# Side-chain changes in a nanobody designed against an ArsC family protein

The target was an ArsC family protein from Pseudomonadota.

Target sequence: MKGAFLLCFTASKHKEIAALITVYGIKNCDTIKKARNWLSDNDIEYRFHDFRADGLDAATIELWIAQAGWETVLNRRGTTWRKLDPSIQEATTSDNVAALLAEHPAMIKRPVLDNDGVITIGFKAEQYQTIFN

Starting nanobody, numbered sequentially along the chain: QLQLQESGPGLVKPSETLSLTCTVSGGSVSYIYALWSWIRQPPGKGLEWIGHIDQSGTTKYNPSLKNRVTISVDTSKNQFSLKLSSVTAADTAVYYCARMSIITYEIISRGQGTLVTVSS

Folding the sequences together gives this model.
């Protein structure tokens, strides 16, 4: 078998304490840039997850919806949502919208901040200051 | 995994009604963001959209088919169907059922197709 050894880190104490921080969004979006700049300016280490390049499954979105509510996760101000037939908009529920968002992630409000399982939708500097201080 | 399967007679006489059924598995015809669609490809020609139906029962049809099209959904059987009335030899084609996105109008899943020949 041809393979590089993956370095298996055995420093168990340091790895077990670190919080995992992920910022989800679309690369080059203004709000994403503001959130990432704020995190970097405050020396907060994070992983960026691009909806398009890295993919996104419905199960992940369902967890966001369960925590924040589908009306908070879905960008209802965008033209994509507003162009839909009113009967479809009225039929949208927490049970059916995750599949839509997985197929069309541009309809998700961004960024989505996952701070060790705690989800925050959108970026406001004062809110991030509260989360990280 | 969503799968679509066409069924129905492969031979239809001129002036009669072509009737096809699409059975959906791995998903529901009640999914509100889907357009349950019929498409055909006549011999030597490109794909032609026939029409679609959404979960609410709202239909849109290709106007070139002169109101000969009826598309319906049977939620109890997880199926949707096509009826094309008053067929002629010009309606000979491979018929496909498909799921299209209500957002992008792109085909997300398509059946393998079934040949329907209109012949006396």
């Amino acid at each position: 078998m041809k393979g590089a050894f993956l370095l298996c880190f055995t420093a168990s104490k340091h790895k077990e304490i670190a919080a995992l921080i992920t910022v989800y969004g679309i690369k080059n979006c203004d709000t994403i840039k503001k959130a990432r700049n704020w995190l970097s300016d405050n020396d907060i280490e994070y992983r960026f997850h691009d909806f398009r390049a890295d993919g996104l499954d419905a199960a992940t979105i369902e967890l966001w919806i369960a925590q924040a509510g589908w009306e908070t996760v879905l960008n209802r101000r965008g033209t994509t949502w507003r162009k839909l037939d009113p009967s479809i908009q009225e039929a949208t529920t927490s049970d059916n919208v995750a599949a839509l968002l997985a197929e069309h992630p541009a309809m998700i409000k961004r960024p989505v901040l996952d701070n060790d399982g705690v989800i925050t939708i959108g970026f406001k500097a004062e809110q991030y200051q509260t989360i990280f201080n | 995994q969503l799968q679509l399967q066409e069924s129905g007679p492969g031979l239809v006489k001129p002036s009669e009604t072509l009737s096809l059924t699409c059975t959906v598995s791995g998903g529901s015809v009640s999914y509100i963001y889907a357009l349950w669609s019929w498409i055909r490809q006549p011999p030597g020609k490109g794909l032609e959209w026939i029409g679609h139906i959404d979960q609410s029962g709202t239909t849109k049809y290709n106007p070139s088919l002169k109101n000969r099209v009826t598309i319906s959904v049977d939620t109890s059987k997880n199926q949707f169907s096509l009826k094309l009335s008053s067929v002629t030899a010009a309606d000979t084609a491979v018929y496909y059922c498909a799921r299209m996105s209500i957002i992008t109008y792109e085909i997300i899943s398509r059946g393998q197709g079934t040949l329907v020949t209109v012949s006396s």

Every structure described here was predicted, and every outcome was inferred from those predictions rather than measured.

(1) The first variant changed the nanobody's Asp54 to Gly in CDR2 and Ser101 to Val in CDR3. Asp54 had no consistent partner, whereas Ser101 hydrogen-bonded to target His104. The variant came out behind in the prediction, and the starting design remained the parent. It could not be placed reliably on the target. Valine lacks the hydroxyl of serine, a plausible cause, although the glycine may have contributed.

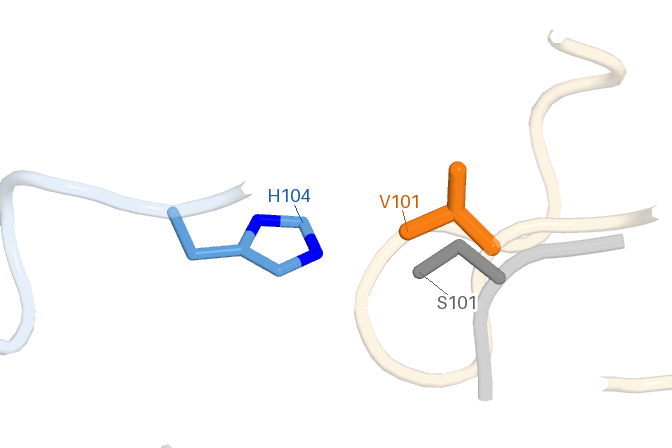
Ser101 to Val beside target His104, with the old side chain in gray, the new one in orange and the target in blue. Only one of the repeated predictions is pictured each time, with dashes for its possible hydrogen bonds; a bond that most other predictions lack is treated as absent in the text.

(2) Tyr31 in CDR1, which lay against target Ala99 and hydrogen-bonded to the backbone of Leu100, was mutated to Trp. Predicted affinity increased greatly, and this variant became the parent. The tryptophan contacted target Asn96, Ala99 and Leu100 and hydrogen-bonded to the Asn96 backbone. Nanobody Tyr33 also reached target Val97, and nanobody Ile108 reached target Glu103. The larger indole probably covered this partly nonpolar surface more fully while still supplying a hydrogen-bond donor.

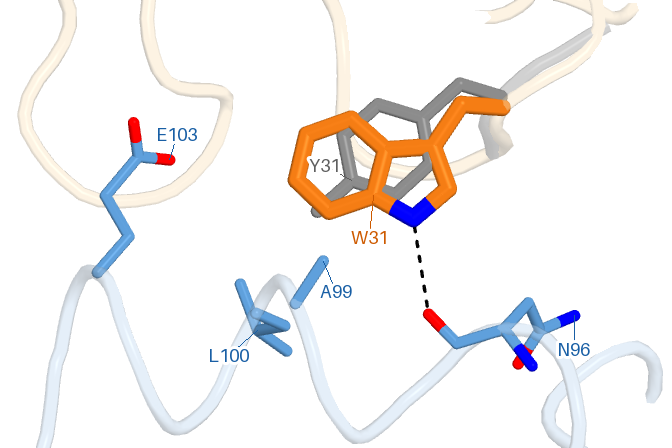
Tyr31 to Trp, with target Asn96, Ala99, Leu100 and Glu103.

(3) Two CDR3 mutations followed, Ile103 to Val and Ile108 to Lys. Ile103 sat among target Thr80, Leu84, Leu100, His104 and Met107, while Ile108 touched target Glu103. Computed binding was essentially unchanged, and the parent was kept. Val103 retained only His104, Lys108 stayed against Glu103, and nanobody Thr104 gained a contact with target His104. The contacts lost by the shorter valine were either dispensable or offset elsewhere.

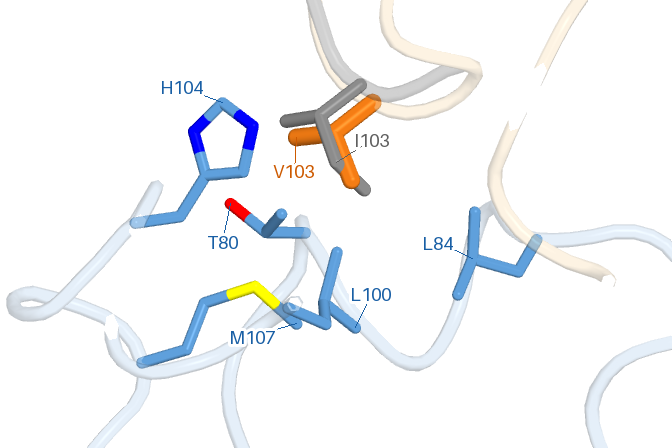
Ile103 to Val among target Thr80, Leu84, Leu100, His104 and Met107.

(4) Ile32 to Pro in CDR1 was combined with Ile108 to Lys. Ile32 had contacted target Ile88, Ala91 and Asn96, and Ile108 target Glu103. The pair came out ahead in the prediction and was carried forward. Pro32 kept Ala91 and Asn96, and Lys108 kept Glu103; nanobody Thr104 gained target His104, while Tyr33 lost target Val97. Proline may have stiffened the loop, and lysine may have suited its acidic neighbor, though no salt bridge appeared. Neither mutation was tested alone.

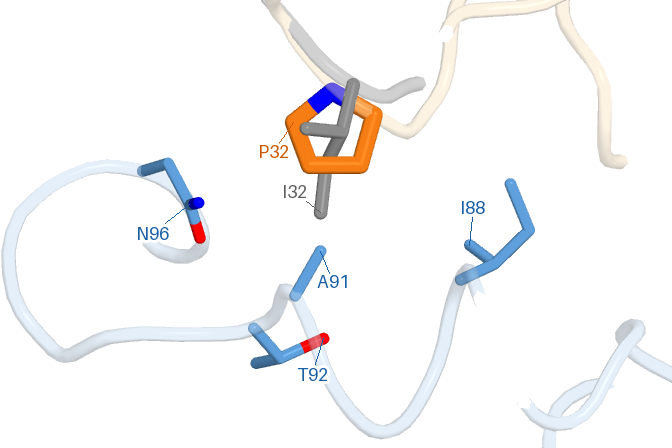
Ile32 to Pro, with target Ile88, Ala91, Thr92 and Asn96.

(5) In CDR3, Arg99 was changed to Ile and Ser101 to Asn. The arginine had formed a salt bridge with target Glu103, next to the serine's hydrogen bond with target His104. Computed binding went down sharply, and the variant was dropped. No dependable arrangement of the complex emerged. Isoleucine cannot pair with a carboxylate, and asparagine is bulkier than serine, so either polar interaction, or both, may have been disrupted.

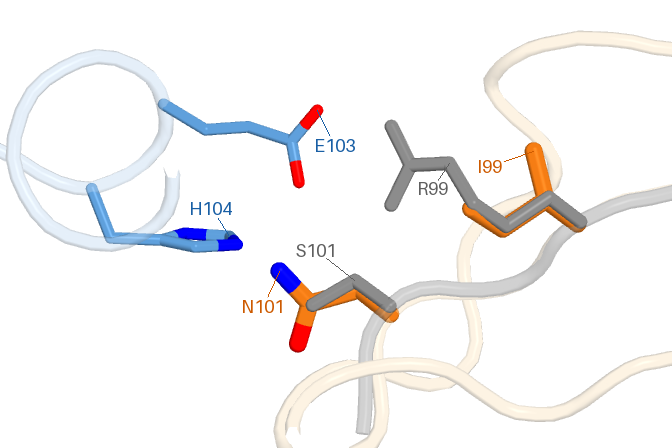
Ser101 to Asn and Arg99 to Ile, laid onto the earlier design's pose beside target Glu103 and His104.

(6) This variant carried Trp31 to Phe and Ser101 to Gln. Trp31 had covered target Asn96, Ala99 and Leu100, and Ser101 had bonded to target His104. It came out far behind the parent in the prediction. Phe31 lost Leu100 and the backbone hydrogen bond, while Gln101 lay against target Glu103 without bonding to His104. Nanobody Thr104 and Lys108 lost their contacts, and Asp54 approached the like-charged target Asp85, although Tyr33 regained target Val97. Both mutations removed hydrogen bonds and may have shared the cost.

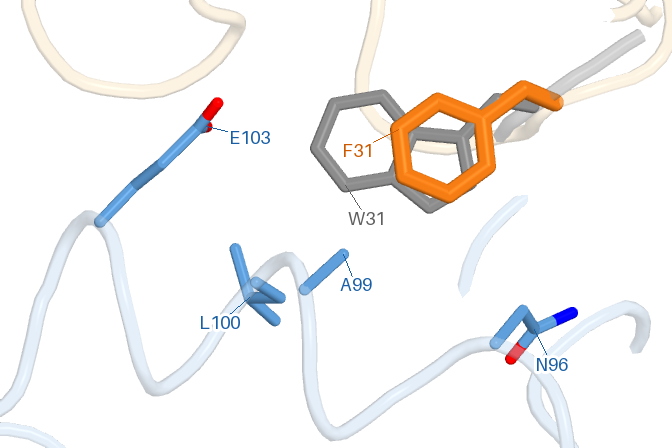
Trp31 to Phe, with target Asn96, Ala99, Leu100 and Glu103.

(7) Pro32, which touched target Ala91 and Asn96, was returned to Ile, and Ile103, in the target patch around Leu84, Leu100 and Met107, was changed to Phe. Predicted affinity decreased steeply, so the parent stood. The nanobody's position on the target became uncertain. Since earlier designs had accommodated Ile32, the likelier explanation was that a bulky, rigid ring did not fit at position 103.

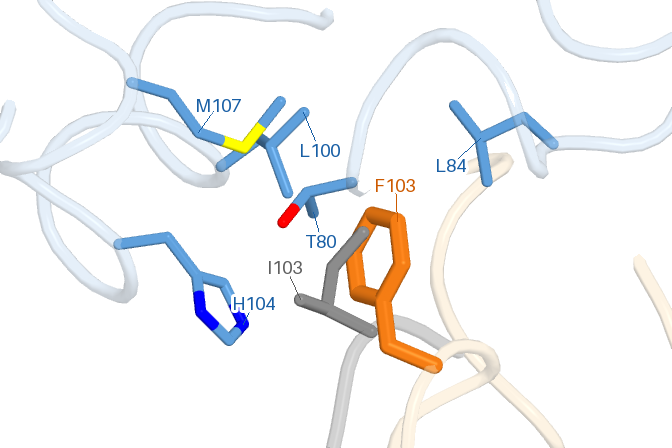
Ile103 to Phe among target Thr80, Leu84, Leu100, His104 and Met107.

(8) Tyr33 to Phe in CDR1 was paired with Lys108 to Glu. Tyr33 had rested against target Ile88, Asn96 and Leu100 and hydrogen-bonded to Thr92 and Asn96; Lys108 had touched target Glu103. The combination was expected to hurt binding severely and was not retained. Phe33 kept the ring contacts but neither hydrogen bond. Glu108 bonded to target His104 but placed a negative charge near Glu103. Nanobody Trp31 also lost its hydrogen bond, Pro32 lost target Asn96, and Ile103 lost target Thr80. The missing hydroxyl and the charge repulsion were both plausible causes.

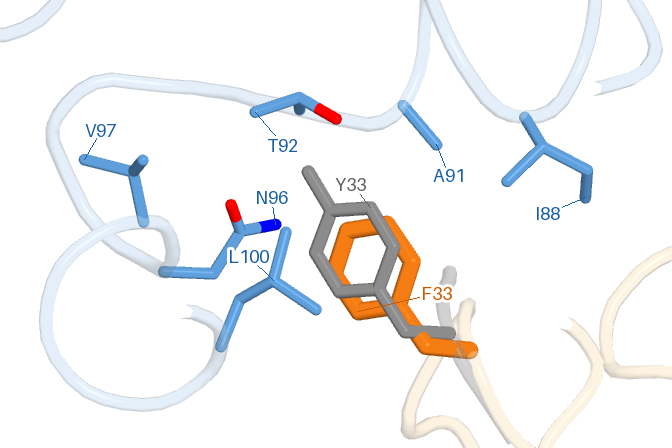
Tyr33 to Phe, with target Ile88, Ala91, Thr92, Asn96, Val97 and Leu100.

(9) Three mutations were made together: Pro32 to Lys, Ile103 to Thr and Lys108 to Arg. On the target, the old residues had contacted Ala91 and Asn96, the patch around Leu84, and Glu103, respectively. Computed binding went far down, and none was kept. The complex was too uncertain to assign new contacts. Polar threonine may have suited the largely hydrophobic patch poorly, but its effect could not be separated from the other two.

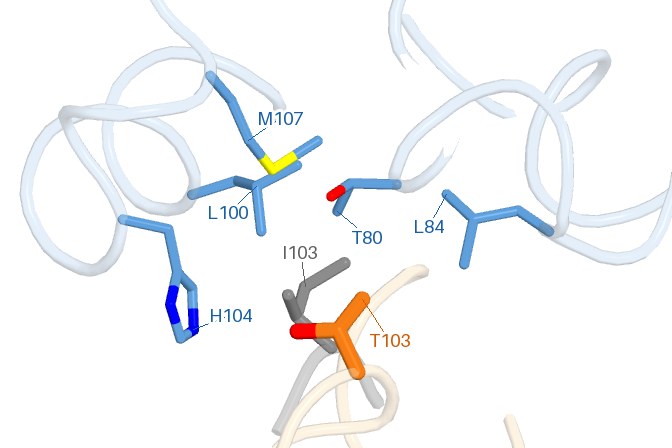
Ile103 to Thr, laid onto the earlier design's pose among target Thr80, Leu84, Leu100, His104 and Met107.

(10) Trp31 was returned to Tyr, and Arg99 was changed to Lys. The former had bonded to the backbone of target Asn96, and the latter had paired with target Glu103. Predicted affinity decreased markedly, leaving the parent in place. No trustworthy pose was obtained. The reversion presumably surrendered the advantage of tryptophan, and lysine, despite its charge, may not have reproduced the reach and geometry of arginine.

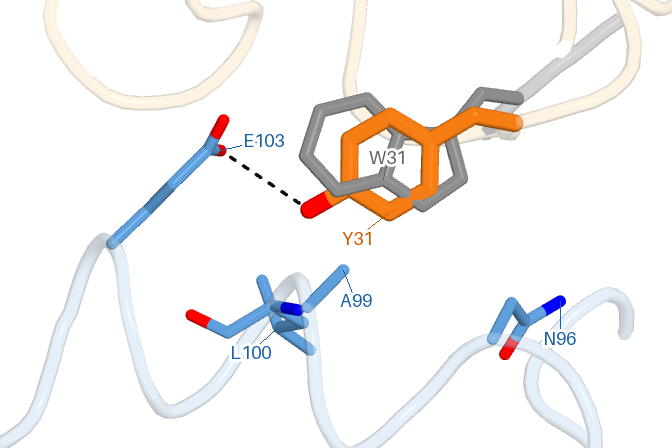
Trp31 to Tyr, with target Asn96, Ala99, Leu100 and Glu103.

(11) Gln55 in CDR2, which lay against target Ile88, became Gly, and Lys108, beside target Glu103, became Leu. The variant came out about level in the prediction and did not replace the parent. Gly55 made no lasting contact, and Leu108 only grazed Glu103. Nanobody Thr104 lost target His104, while Tyr33 regained target Val97. Neither replaced side chain appeared essential.

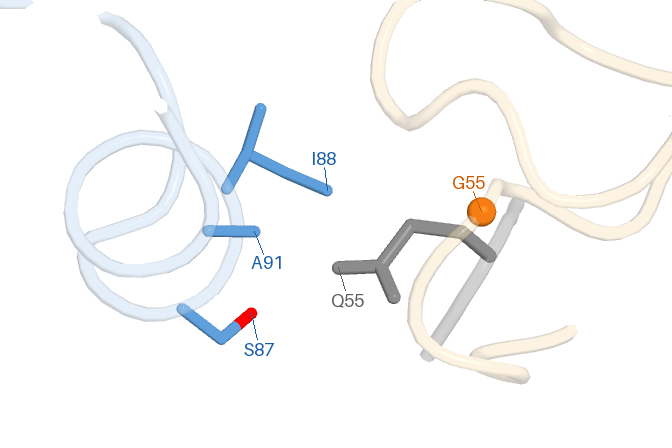
Gln55 to Gly, with target Ser87, Ile88 and Ala91.

(12) Trp31 to Phe was next combined with Ile103 to Val. Both old residues had touched target Leu100, the tryptophan alongside Asn96 and Ala99, and the isoleucine alongside Thr80, Leu84, His104 and Met107. Computed binding went down, and the parent was retained. Neither replacement reached Leu100. Phe31 also lacked the backbone hydrogen bond, Val103 lost Leu84, and nanobody Lys108 left target Glu103. Because variant 3 had tolerated valine, phenylalanine was the more likely cause.

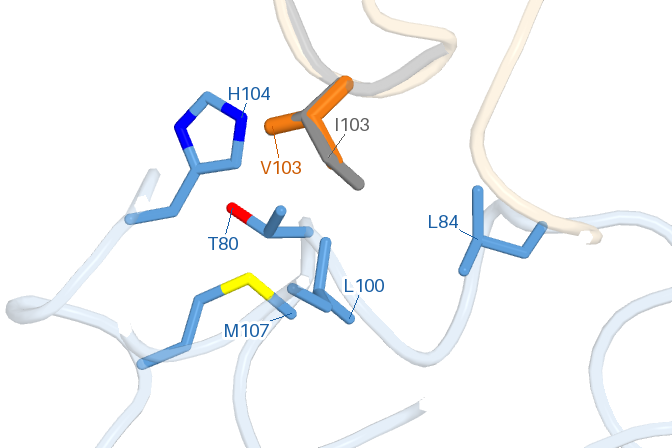
Ile103 to Val, with target Thr80, Leu84, Leu100, His104 and Met107.

(13) Ile103 to Val was then made alone, at the same target patch of Thr80, Leu84, Leu100, His104 and Met107. Predicted affinity hardly moved, and the parent kept its isoleucine. Valine touched only Thr80 and His104, a loss of contact that the outcome did not reflect. This strengthened the inference that Phe31 had caused the decline in variant 12.

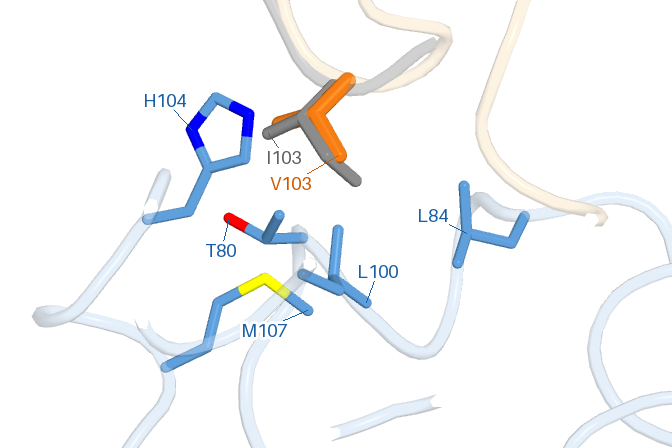
Ile103 to Val, shown against target Thr80, Leu84, Leu100, His104 and Met107.

(14) Ser101, the hydrogen-bond partner of target His104, was mutated to Gly. The variant came out far behind in the prediction and was discarded. Gly101 had no stable contact, and nanobody Trp31 lost its hydrogen bond and its contacts with target Asn96 and Leu100. Nanobody Asp54, Gln55 and Lys60 instead engaged target Ser87, Ala91 and Asp85, respectively. This shift suggested that serine helped orient the whole interface, through its hydrogen bond or by keeping CDR3 less flexible than glycine would.

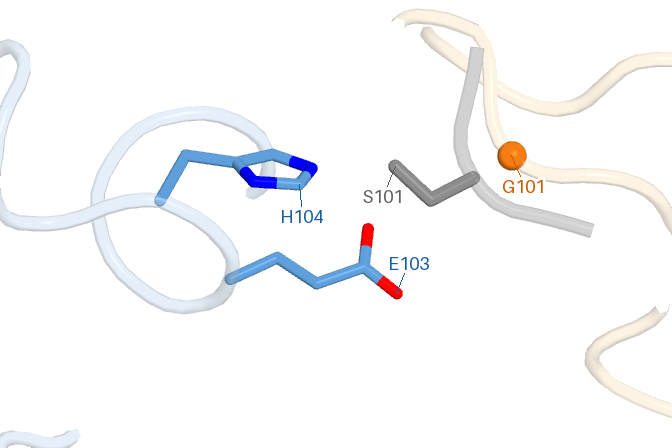
Ser101 to Gly, with target Glu103 and His104.

(15) Gln55 to Ser, Ile102 to Val and Thr104 to Ser were introduced together. Gln55 and Ile102 had both contacted target Ile88, and Thr104 had contacted target His104. The set was expected to help binding, and the variant became the parent. Ser55 had no regular partner, Val102 lightly brushed target Leu84 and Ile88, and Ser104 scarcely reached His104. These contacts did not explain the gain, which could not be assigned to any one mutation.

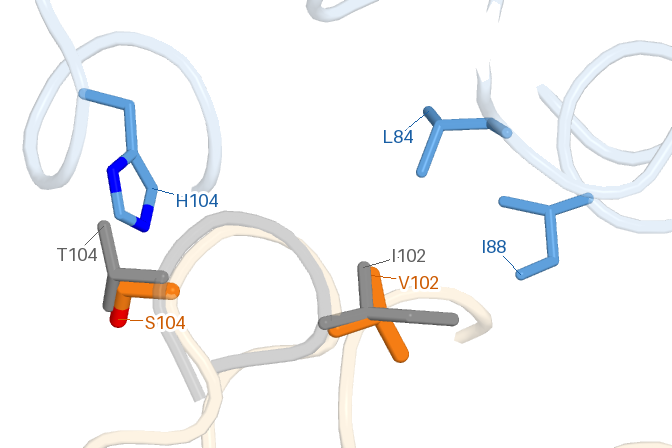
Ile102 to Val and Thr104 to Ser, with target Leu84, Ile88 and His104.

(16) In the new parent, Ile103 still contacted target Thr80, Leu84, Leu100, His104 and Met107, and it was again changed to Val. Computed binding stayed about the same, and the mutation was not adopted. Valine once more retained only Thr80 and His104. A branched aliphatic residue of either size seemed sufficient here.

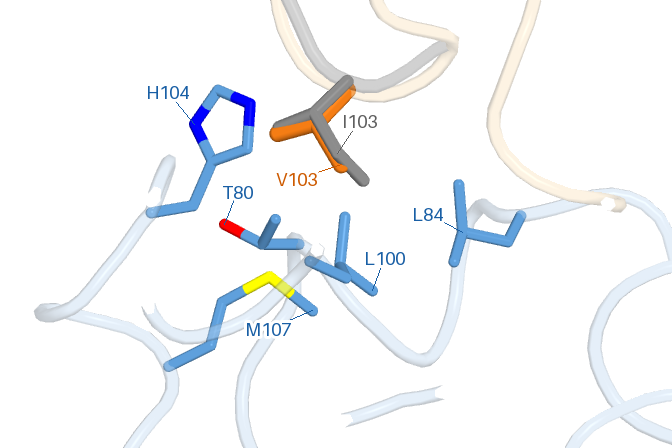
Ile103 to Val beside target Thr80, Leu84, Leu100, His104 and Met107.

(17) Asp54, which had no persistent contact, was changed to Leu, and Ser104, in marginal contact with target His104, was changed to Asp. Predicted affinity increased, and both mutations were kept. Leu54 settled against target Ile88, whereas Asp104 still only skimmed His104. The added hydrophobic contact offered the simplest explanation, although a contribution from the aspartate could not be excluded.

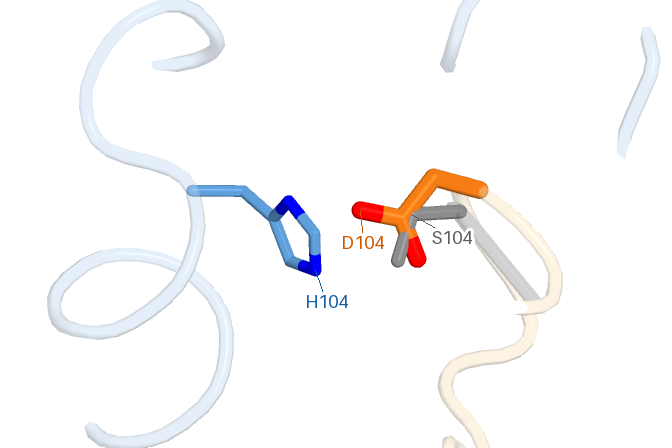
Ser104 to Asp beside target His104.

Variant 17 was the best design overall and came out far ahead of the start in the prediction, with a confidently modelled interface. Its net mutations were Tyr31 to Trp, Ile32 to Pro, Asp54 to Leu, Gln55 to Ser, Ile102 to Val, Thr104 to Asp and Ile108 to Lys.

Final sequence: QLQLQESGPGLVKPSETLSLTCTVSGGSVSWPYALWSWIRQPPGKGLEWIGHILSSGTTKYNPSLKNRVTISVDTSKNQFSLKLSSVTAADTAVYYCARMSVIDYEIKSRGQGTLVTVSS

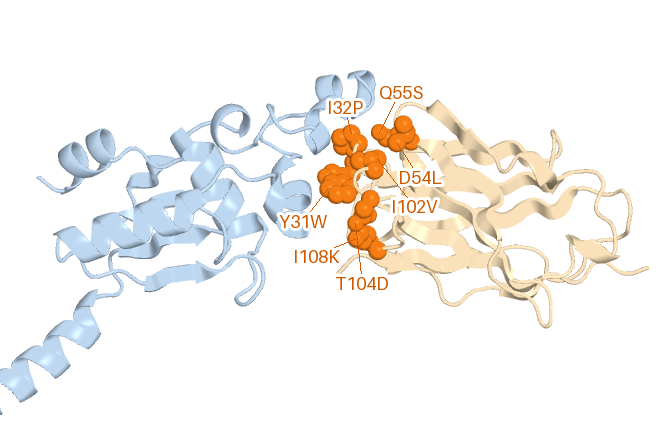
The whole final complex, with the target in pale blue, the nanobody in pale orange and the side chains that differ from the start as orange spheres.

Against this target, the predictions favored an interface carried by CDR1 and CDR3. In CDR1 they favored aromatic residues that also form hydrogen bonds: Trp31 over target Asn96, Ala99 and Leu100, and Tyr33 bonded to target Thr92 and Asn96. In CDR3 they favored the small hydroxyl side chain of Ser101 at target His104, Arg99 opposite target Glu103, and Ile or Val at position 103, facing the patch around target Thr80 and Leu84. Single mutations supported the preferences at positions 31, 101 and 103, whereas those at 33 and 99 rested on combined changes. Pro32, and Leu54 and Val102 near target Ile88, belonged to favorable combinations, while positions 55, 104 and 108 accepted several side chains.

The predictions disfavored replacing Ser101 or putting a smaller ring at position 31. With less certainty, since these changes never came alone, they also disfavored replacing Arg99, removing the Tyr33 hydroxyl, placing an aromatic or polar residue at position 103, and bringing an acidic residue at position 108 close to target Glu103.